# Antibody Fv design against Pelosinus PtsI

The target is PtsI from Pelosinus, enzyme I of the bacterial phosphotransferase system for sugar uptake. The sequence used here may cover just one domain of the protein.

Target sequence: MKSDGLAGGDGITIASGSIMSQNAKEKNRFLAAQQAAEAEITILQQLNGKDSEAEVLAVYKELVSARSLSNSIVTFINQNFASAETAVEHTVDEIISMLILLENDYMLQRAVNIEEIGNRLLHHLQRPES

The binder is an antibody Fv of 228 residues. Numbering runs sequentially along each chain and follows no antibody convention. Binder residues are marked VH or VL, and unmarked residues belong to the target.

Starting design: VH: QVQLQQSGAELSKPGASVKMSCKASGYTFTRFMMHWIKQRPGQGLEWIGYINPKRGSTEYNQNFKDKATLTADKSSSTAYMELSSLTSEDSAVYYCARDNRGLDYWGQGTTLTVSS VL: DIQLTQSPSSLAVSAGDNVTMSCKSSQSLLSPGGLLELLAWYQQKPGQSPKLLIYWASSRYSGVPDRFTGSGSGTDFTLTISRVQVEDLAIYYCHQGLRLHTFGGGTKLEIK

Structure prediction before any mutation:
């Protein structure tokens, strides 16, 4: 919300700064969760060595760190003044819904991959202790 | 160490059927889709279809729906393609290829010659 | 069906040259949500199976030299090879995986 009800001449500046600071906070929460998810996947790859699970984890690692995903989520935060959680949920659900509409097993497999990275991002956003 | 080993060259007559194989090793066969691609002598690549080796589900290029049948045997980590009602137009090299963000490993190809 | 049109059909260059080749799609290859461009590039040397060079329009596959660069979005895609070497003699194919799968007709690269 850009409206702040401020008295005097500083209201717009202070309100704009506060809204941009909250969007910046949510962006930073998302970027931190993204880095944490990537680090978690890297550790899981190392624990699985050279098997096919490590290859699947490599796909998840590349998707979770994709610049296009980051840009979409950050854009949603900025345009909708959204929490990081809401932006991730919306972006992931929208992608999954579109993939499912293509109605083939190949795209359904892509949707599973996107759901997995969404769940990992949300896990790192919803830590109760820090 | 991912390897796709295809069966040997085939010589067939018009009207017959042929079944060729693609044995996967070095990875978990059921984790990745397997594609089949046709290449006629001196020509480009033509996608035939894919199989999900875990579920057995397939998708085909429309041009191959009445020509090719894709199957997979999980216990032997082997994908199969059967071509029916062979004609001289089926003479080609046929590749299997694993899908991991792209077709990242290809078999060596099976040459099929259909002589009239 | 999505059609891919590659140009030129062939070209010949000197070693050390920079080369650009085009792949045009009849439809956008951007995946739902704008996440990925579902275009790949393959190299096929004489007598060999194709090899993956680029996936997702611009991601270089493991072991591919950095002189191979994929770019473009939507319907227009480009493979650039800088400082072409003799071993780059091949036919290059683009491929889409958005709706079913399609290969382009190929671009033959010869080294003078």
């Amino acid at each position: 919300m850009k409206s702040d009800g401020l008295a005097g001449g500083d209201g717009i500046t202070i309100a704009s700064g506060s809204i941009m600071s909250q969007n910046a906070k949510e962006k930073n929460r998302f970027l931190a969760a993204q880095q944490a998810a990537e680090a978690e996947i890297t550790i899981l790859q190392q624990l699985n060595g050279k098997d096919s699970e490590a290859e699947v984890l490599a796909v998840y690692k590349e998707l979770v760190s994709a610049r296009s995903l980051s840009n979409s989520i950050v854009t949603f935060i900025n345009q909708n003044f959204a929490s990081a959680e809401t932006a991730v949920e919306h972006t992931v659900d929208e992608i999954i819904s579109m993939l499912i509409l293509l109605e083939n097993d190949y795209m359904l497999q892509r949707a599973v991959n996107i759901e997995e990275i969404g769940n990992r991002l949300l896990h790192h956003l919803q830590r109760p202790e820090s | 160490q991912v390897q796709l080993q295809q069966s040997g060259a085939e010589l067939s007559k018009p009207g017959a059927s042929v079944k060729m194989s693609c044995k996967a090793s070095g990875y978990t066969f059921t984790r990745f889709m397997m594609h089949w691609i046709k290449q006629r002598p001196g020509q480009g690549l033509e996608w035939i279809g894919y199989i999900n080796p875990k579920r057995g589900s397939t998708e085909y290029n429309q041009n191959f729906k009445d020509k090719a049948t894709l199957t997979a045997d999980k216990s032997s980590s082997t994908a199969y393609m059967e071509l029916s009602s062979l004609t001289s137009e089926d003479s080609a090299v046929y590749y299997c290829a694993r899908d991991n963000r792209g077709l990242d490993y290809w078999g060596q190809g099976t040459t099929l010659t259909v002589s009239s | 069906d999505i059609q891919l049109t590659q140009s030129p059909s062939s070209l010949a260059v000197s070693a050390g040259d920079n080369v650009t080749m085009s792949c045009k799609s009849s439809q956008s290859l951007l995946s739902p949500g704008g996440l990925l461009e579902l275009l790949a590039w393959y190299q096929q040397k004489p007598g060999q199976s194709p090899k993956l060079l680029i996936y997702w329009a611009s991601s270089r596959y493991s072991g591919v030299p950095d002189r191979f660069t994929g770019s473009g979005s939507g319907t227009d895609f480009t493979l650039t090879i800088s400082r072409v070497q003799v071993e780059d003699l091949a036919i290059y194919y683009c491929h889409q995986g958005l709706r079913l799968h399609t290969f382009g007709g190929g671009t033959k690269l010869e080294i003078k």

The site is mostly helical. One stretch presents S52 and the acidic E53, E55 and E62 among the nonpolar V56, V59 and L63, followed by S68 and L69. Another runs from the hydrophobic I95, M98, L99 and L102 through N104, D105 and Y106 to R110.

All structures here, and the effect of every swap, are computed predictions rather than measurements. Each candidate is built on the current lead, meaning the best design so far, and is compared with it.

## Candidate 1: VH M33->F

VH M33->F is predicted to make the Fv a tighter binder than the starting design. In CDR-H1, the methionine rests against D105 and Y106, and the phenylalanine keeps both partners. Nearby, VH S57 settles against D105, while VH Y50 loses its hydrogen bond to the Y106 backbone. A rigid aromatic ring may fit beside the target's tyrosine better than a flexible methionine does. The swap is carried forward.

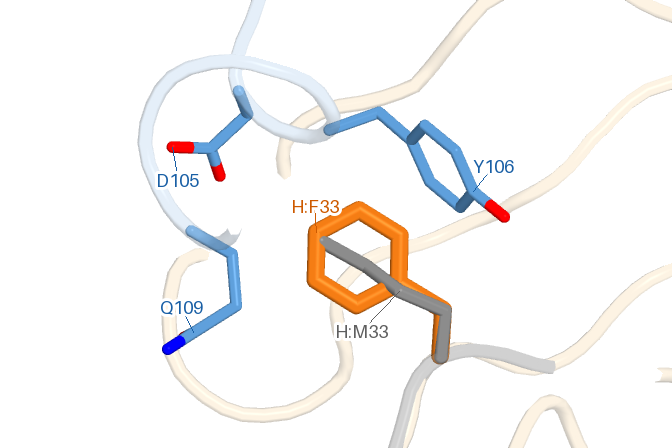
VH M33->F beside D105, Y106 and Q109, with the old side chain in gray, the new one in orange and target residues in blue. Here and below, any dashes link polar atoms that lie close in one sampled model; the text counts only contacts that most of the models share.

## Candidate 2: VH N100->L

The VH N100->L variant is expected to gain affinity for the target. The CDR-H3 asparagine only grazes E55 and V59, whereas leucine packs against both. VL W56 also gains contact with V59, although VL S59 gives up a hydrogen bond to E62. The valine and the aliphatic stem of the glutamate offer a nonpolar surface, which probably suits leucine better than a polar amide. This variant becomes the current lead.

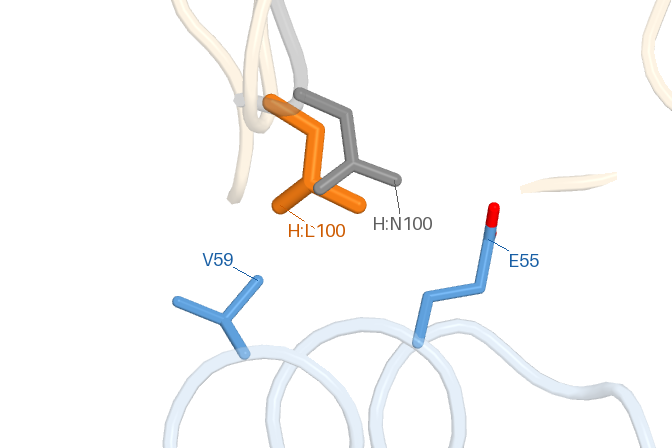
VH N100->L with target residues E55 and V59.

## Candidate 3: VL W56->Y

The VL W56->Y variant is predicted to bind less avidly than the current lead. The CDR-L2 tryptophan lies across V59, E62 and L63, but tyrosine makes only glancing contact with V59, E62 and R110. VL P32 picks up contact with L102, apparently too little to compensate. The smaller ring seems unable to cover this helical face as the broad indole does, and tryptophan stays.

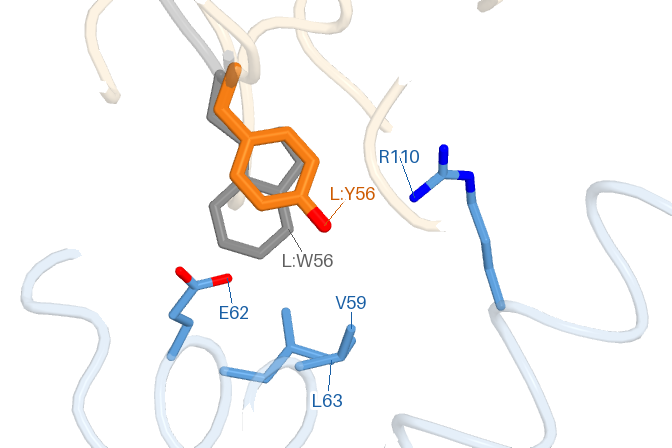
VL W56->Y with target residues V59, E62, L63 and R110.

## Candidate 4: VH R101->L

VH R101->L is predicted to give a far looser binder than the current lead. This CDR-H3 arginine lies against V59 and E62 and forms a salt bridge with the latter. Leucine packs against E62 and L63 but has no charge to offer.

The Fv also shifts on the target. VH T28 trades its hydrogen bonds with S52 for bonds with E55, VH Y27 comes to rest on E55, and VH R31 loses its salt bridge with E53. These changes in another loop suggest that the arginine helps hold the whole binder in register. The swap is dropped.

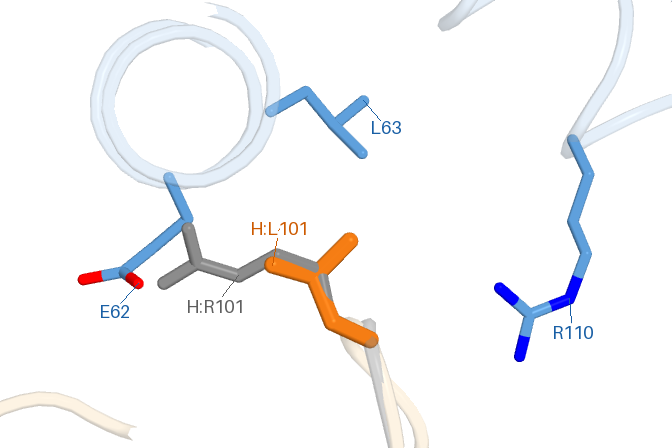
VH R101->L with E62, L63 and R110, showing the old binder superimposed on the new pose.

## Candidate 5: VH S57->V

The VH S57->V variant is expected to keep roughly the affinity of the current lead. The CDR-H2 serine both touches D105 and hydrogen-bonds to it, while valine retains only the packing. That bond appears dispensable, perhaps because VH N52 and VH R55 also supply polar partners for the aspartate. With no gain predicted, serine is retained.

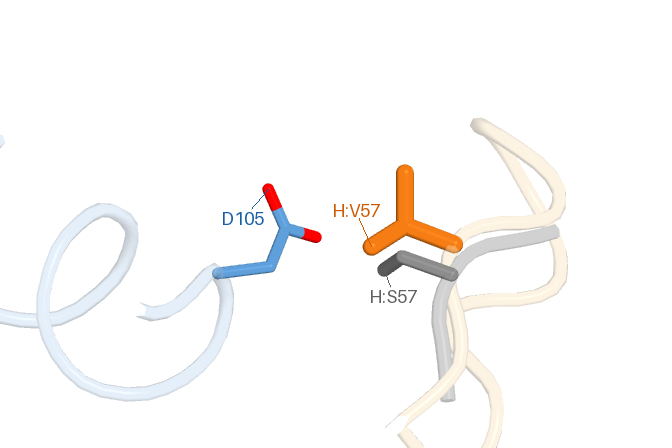
VH S57->V with target residue D105.

## Candidate 6: VH R55->N and VH E59->F

The variant with VH R55->N and VH E59->F is predicted to bind less avidly than the current lead. Both positions lie in CDR-H2. VH R55 forms a salt bridge with D105, which the shorter, neutral asparagine scarcely reaches. VH E59 rests against N104, while its phenylalanine replacement finds no lasting contact. The hydrogen bond from VH S57 to D105 also disappears.

Poorer pairing with D105 is a plausible cause, but neither swap is tested alone, so the loss cannot be assigned to either. Neither is kept.

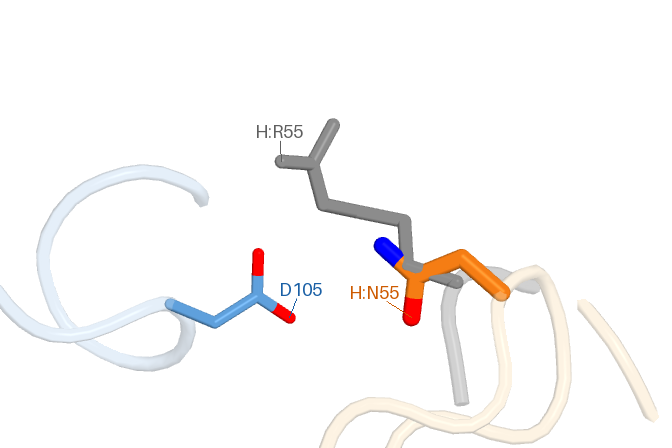
VH R55->N with target residue D105.

## Candidate 7: VH Y27->V

As modelled, VH Y27->V makes the binder neither noticeably tighter nor looser. Tyrosine and valine alike only brush S52 and E55 from this CDR-H1 position. The ring seems to add little to the interface, which would explain why a much smaller side chain is tolerated. The current lead is unchanged.

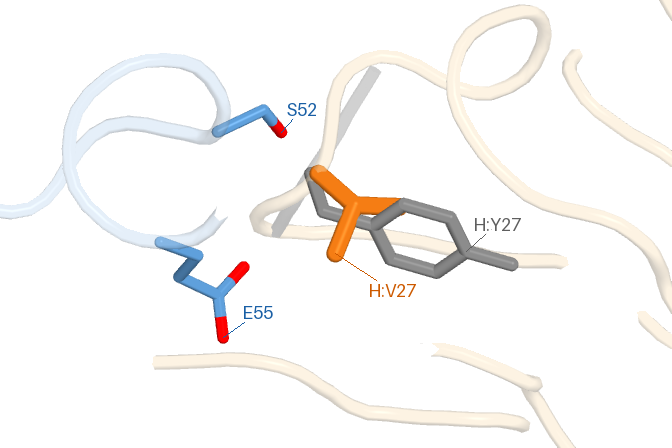
VH Y27->V with target residues S52 and E55.

## Candidate 8: VH D99->A

The VH D99->A variant is expected to lose a great deal of affinity. In the current lead, this CDR-H3 aspartate sits against Y106 and hydrogen-bonds to it, a pairing that suits a carboxylate and a tyrosine hydroxyl. Alanine's methyl group cannot make such a bond.

The variant cannot be placed reliably on the target, so its contacts are unknown. The aspartate may be an anchor for Y106, and it may also support the shape of its own loop. It stays in the design.

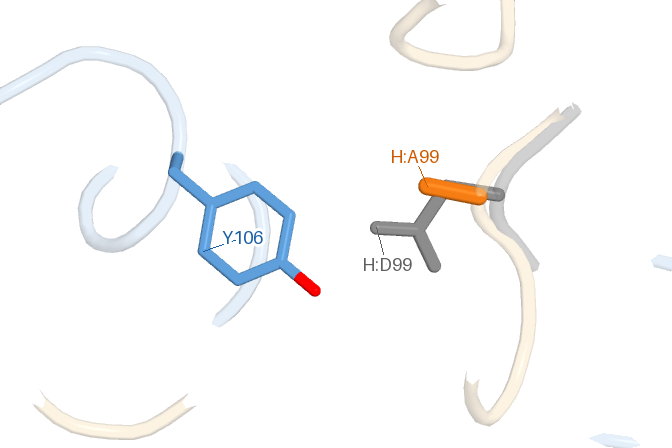
VH D99->A with Y106, showing the variant superimposed on the earlier design's pose.

## Candidate 9: VH R98->K

The VH R98->K variant is predicted to bind less avidly than the current lead. At the base of CDR-H3, both arginine and lysine form a salt bridge with E55, so the contacts do not explain the difference. Arginine's longer reach and flat guanidinium group might give better geometry, but that is conjecture. Arginine is retained.

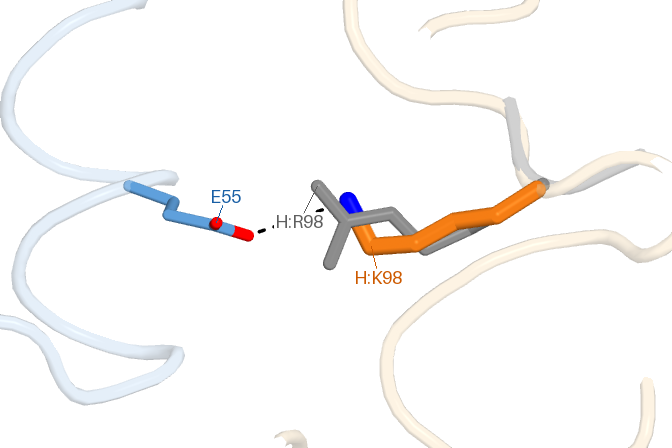
VH R98->K with target residue E55.

## Candidate 10: VL G33->M

VL G33->M is computed to make the Fv a looser binder than the current lead. The CDR-L1 glycine lies at the fringe of I95 and M98. Methionine packs against I95, and neighboring VL P32 gains contact with it too. These added contacts do not account for the loss. One possibility is that the loop needs a backbone conformation that glycine adopts more easily. The swap is not carried forward.

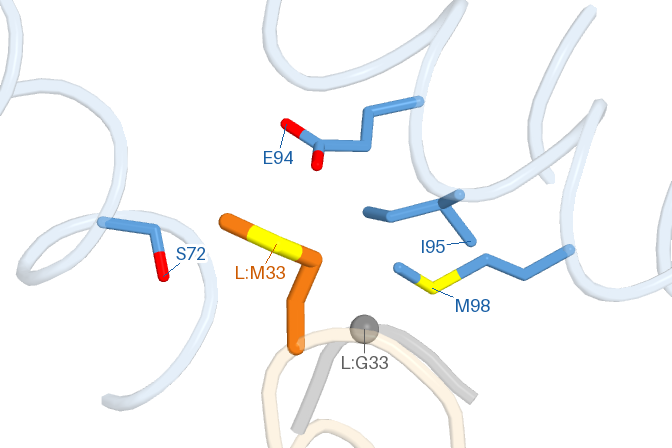
VL G33->M with target residues S72, E94, I95 and M98.

## Candidate 11: VH R101->L and VL G97->S

The variant with VH R101->L and VL G97->S is expected to suffer a large loss of affinity. In the current lead, VH R101 covers V59 and pairs with E62, while VL G97 in CDR-L3 only skims Y106 and M107. No dependable arrangement of the complex emerges for the variant, so the new contacts cannot be described.

VH R101->L alone gives a large predicted loss in candidate 4, making it the likelier cause and leaving the serine's effect unclear. The pair is rejected.

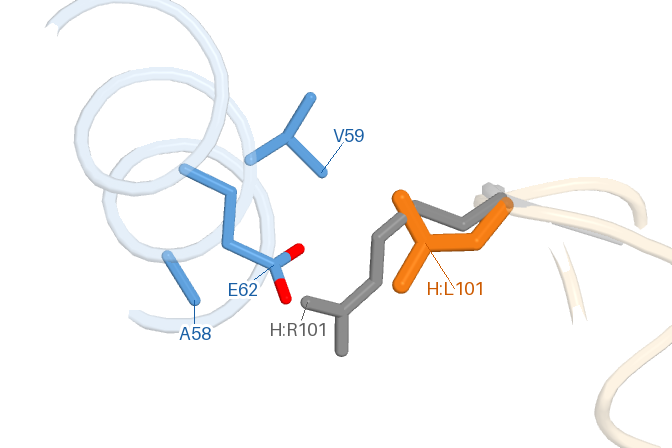
VH R101->L with A58, V59 and E62, showing the variant superimposed on the earlier design's pose.

## Candidate 12: VL G97->S and VL H101->F

The variant with VL G97->S and VL H101->F is predicted to bind more avidly than the current lead. Both swaps are in CDR-L3. Where glycine has only faint contact with Y106 and M107, serine hydrogen-bonds to R110 through both backbone and side chain. Phenylalanine lies against Y106, as the histidine does before it.

The serine gives the target's arginine a polar partner, and the phenylalanine may offer Y106 a more hydrophobic neighbor. Either or both could be responsible, since neither is tested alone. Both join the current lead.

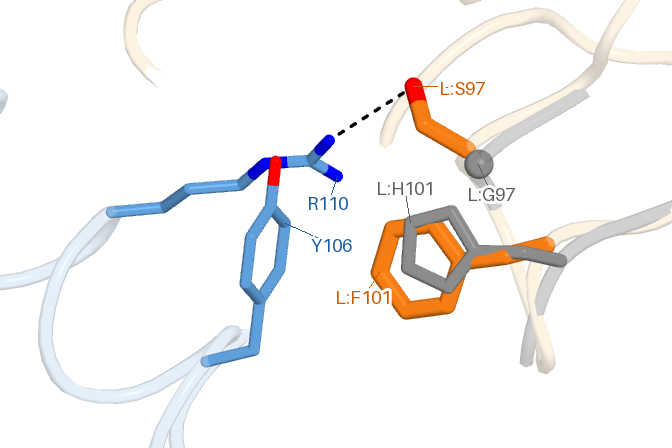
VL G97->S and VL H101->F with target residues Y106 and R110.

## Candidate 13: VH G26->K

VH G26->K is predicted to leave binding about as tight as in the current lead. Neither glycine nor lysine makes persistent contact with the target from this CDR-H1 position. Although the site has several acidic residues, the added positive charge is probably too distant to matter. Glycine is retained.

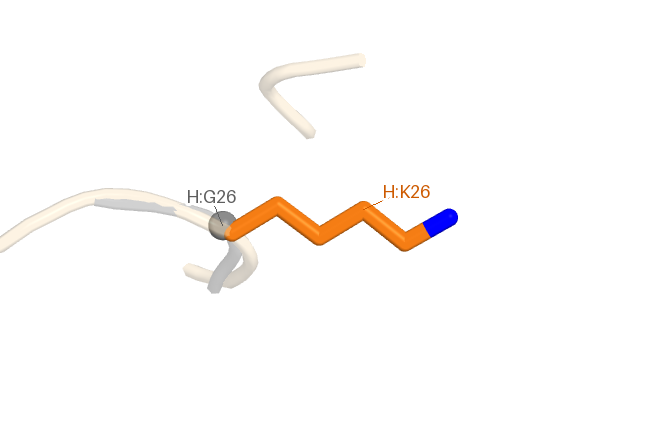
VH G26->K, with no target residue near enough to be drawn.

## Candidate 14: VH F32->Y

The VH F32->Y variant is expected to lose affinity for the target. The CDR-H1 phenylalanine rests on S52 and E55, whereas tyrosine hydrogen-bonds to the S52 backbone and packs against V56. Elsewhere, VL S97 loses its side-chain hydrogen bond to R110. Accommodating the hydroxyl may move the ring off E55 and disturb the wider fit, at a cost greater than the new bond repays. Phenylalanine stays.

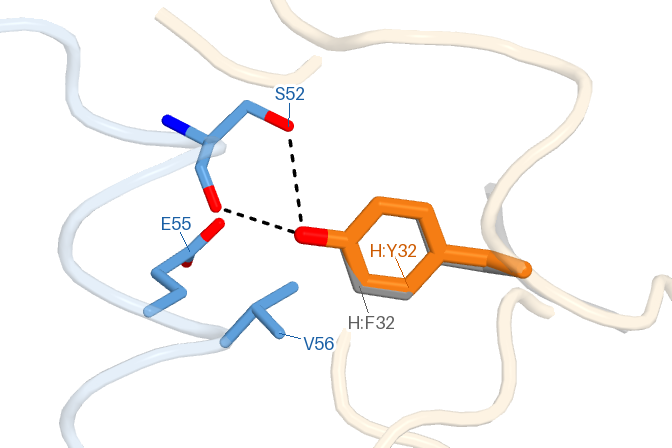
VH F32->Y with target residues S52, E55 and V56.

## The final design

The best design overall is candidate 12, which carries VH M33->F, VH N100->L, VL G97->S and VL H101->F. It is predicted to bind far better than the starting design, and its interface is modelled with confidence.

Final design: VH: QVQLQQSGAELSKPGASVKMSCKASGYTFTRFFMHWIKQRPGQGLEWIGYINPKRGSTEYNQNFKDKATLTADKSSSTAYMELSSLTSEDSAVYYCARDLRGLDYWGQGTTLTVSS VL: DIQLTQSPSSLAVSAGDNVTMSCKSSQSLLSPGGLLELLAWYQQKPGQSPKLLIYWASSRYSGVPDRFTGSGSGTDFTLTISRVQVEDLAIYYCHQSLRLFTFGGGTKLEIK

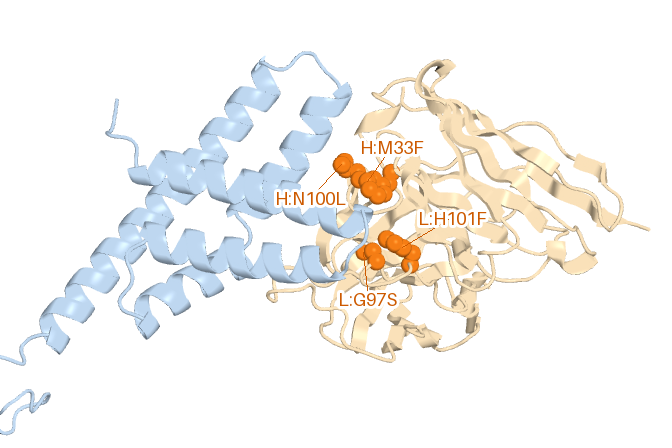
The whole final complex, with the target in pale blue, the binder in pale orange and side chains that differ from the start as orange spheres.

## What this target wants from a binder

Along the acidic helix, the predictions favor arginines that reach specific glutamates: VH R101 for E62 and VH R98 for E55. VH R31 pairs with E53 in the same way, though it is not varied. The nonpolar surface between the charges is best served by leucine at VH 100, tryptophan at VL 56 and phenylalanine at VH 32.

Around Y106, they favor the hydrogen-bonding VH D99 and an aromatic ring at VH 33. Serine at VL 97, facing R110, and phenylalanine at VL 101, facing Y106, are supported as a pair. D105 appears to prefer a charged partner at VH 55, although that evidence also comes from a double swap.

The predictions argue most strongly against leucine at VH 101 and alanine at VH 99. They also disfavor methionine in place of VL G33, and even the conservative swaps VH R98->K, VH F32->Y and VL W56->Y. The swaps tried at VH 26, VH 27 and VH 57 make little difference. An extra contact does not by itself raise predicted affinity, and the favored designs add packing or hydrogen bonds while keeping the salt bridges and VH D99's hold on Y106.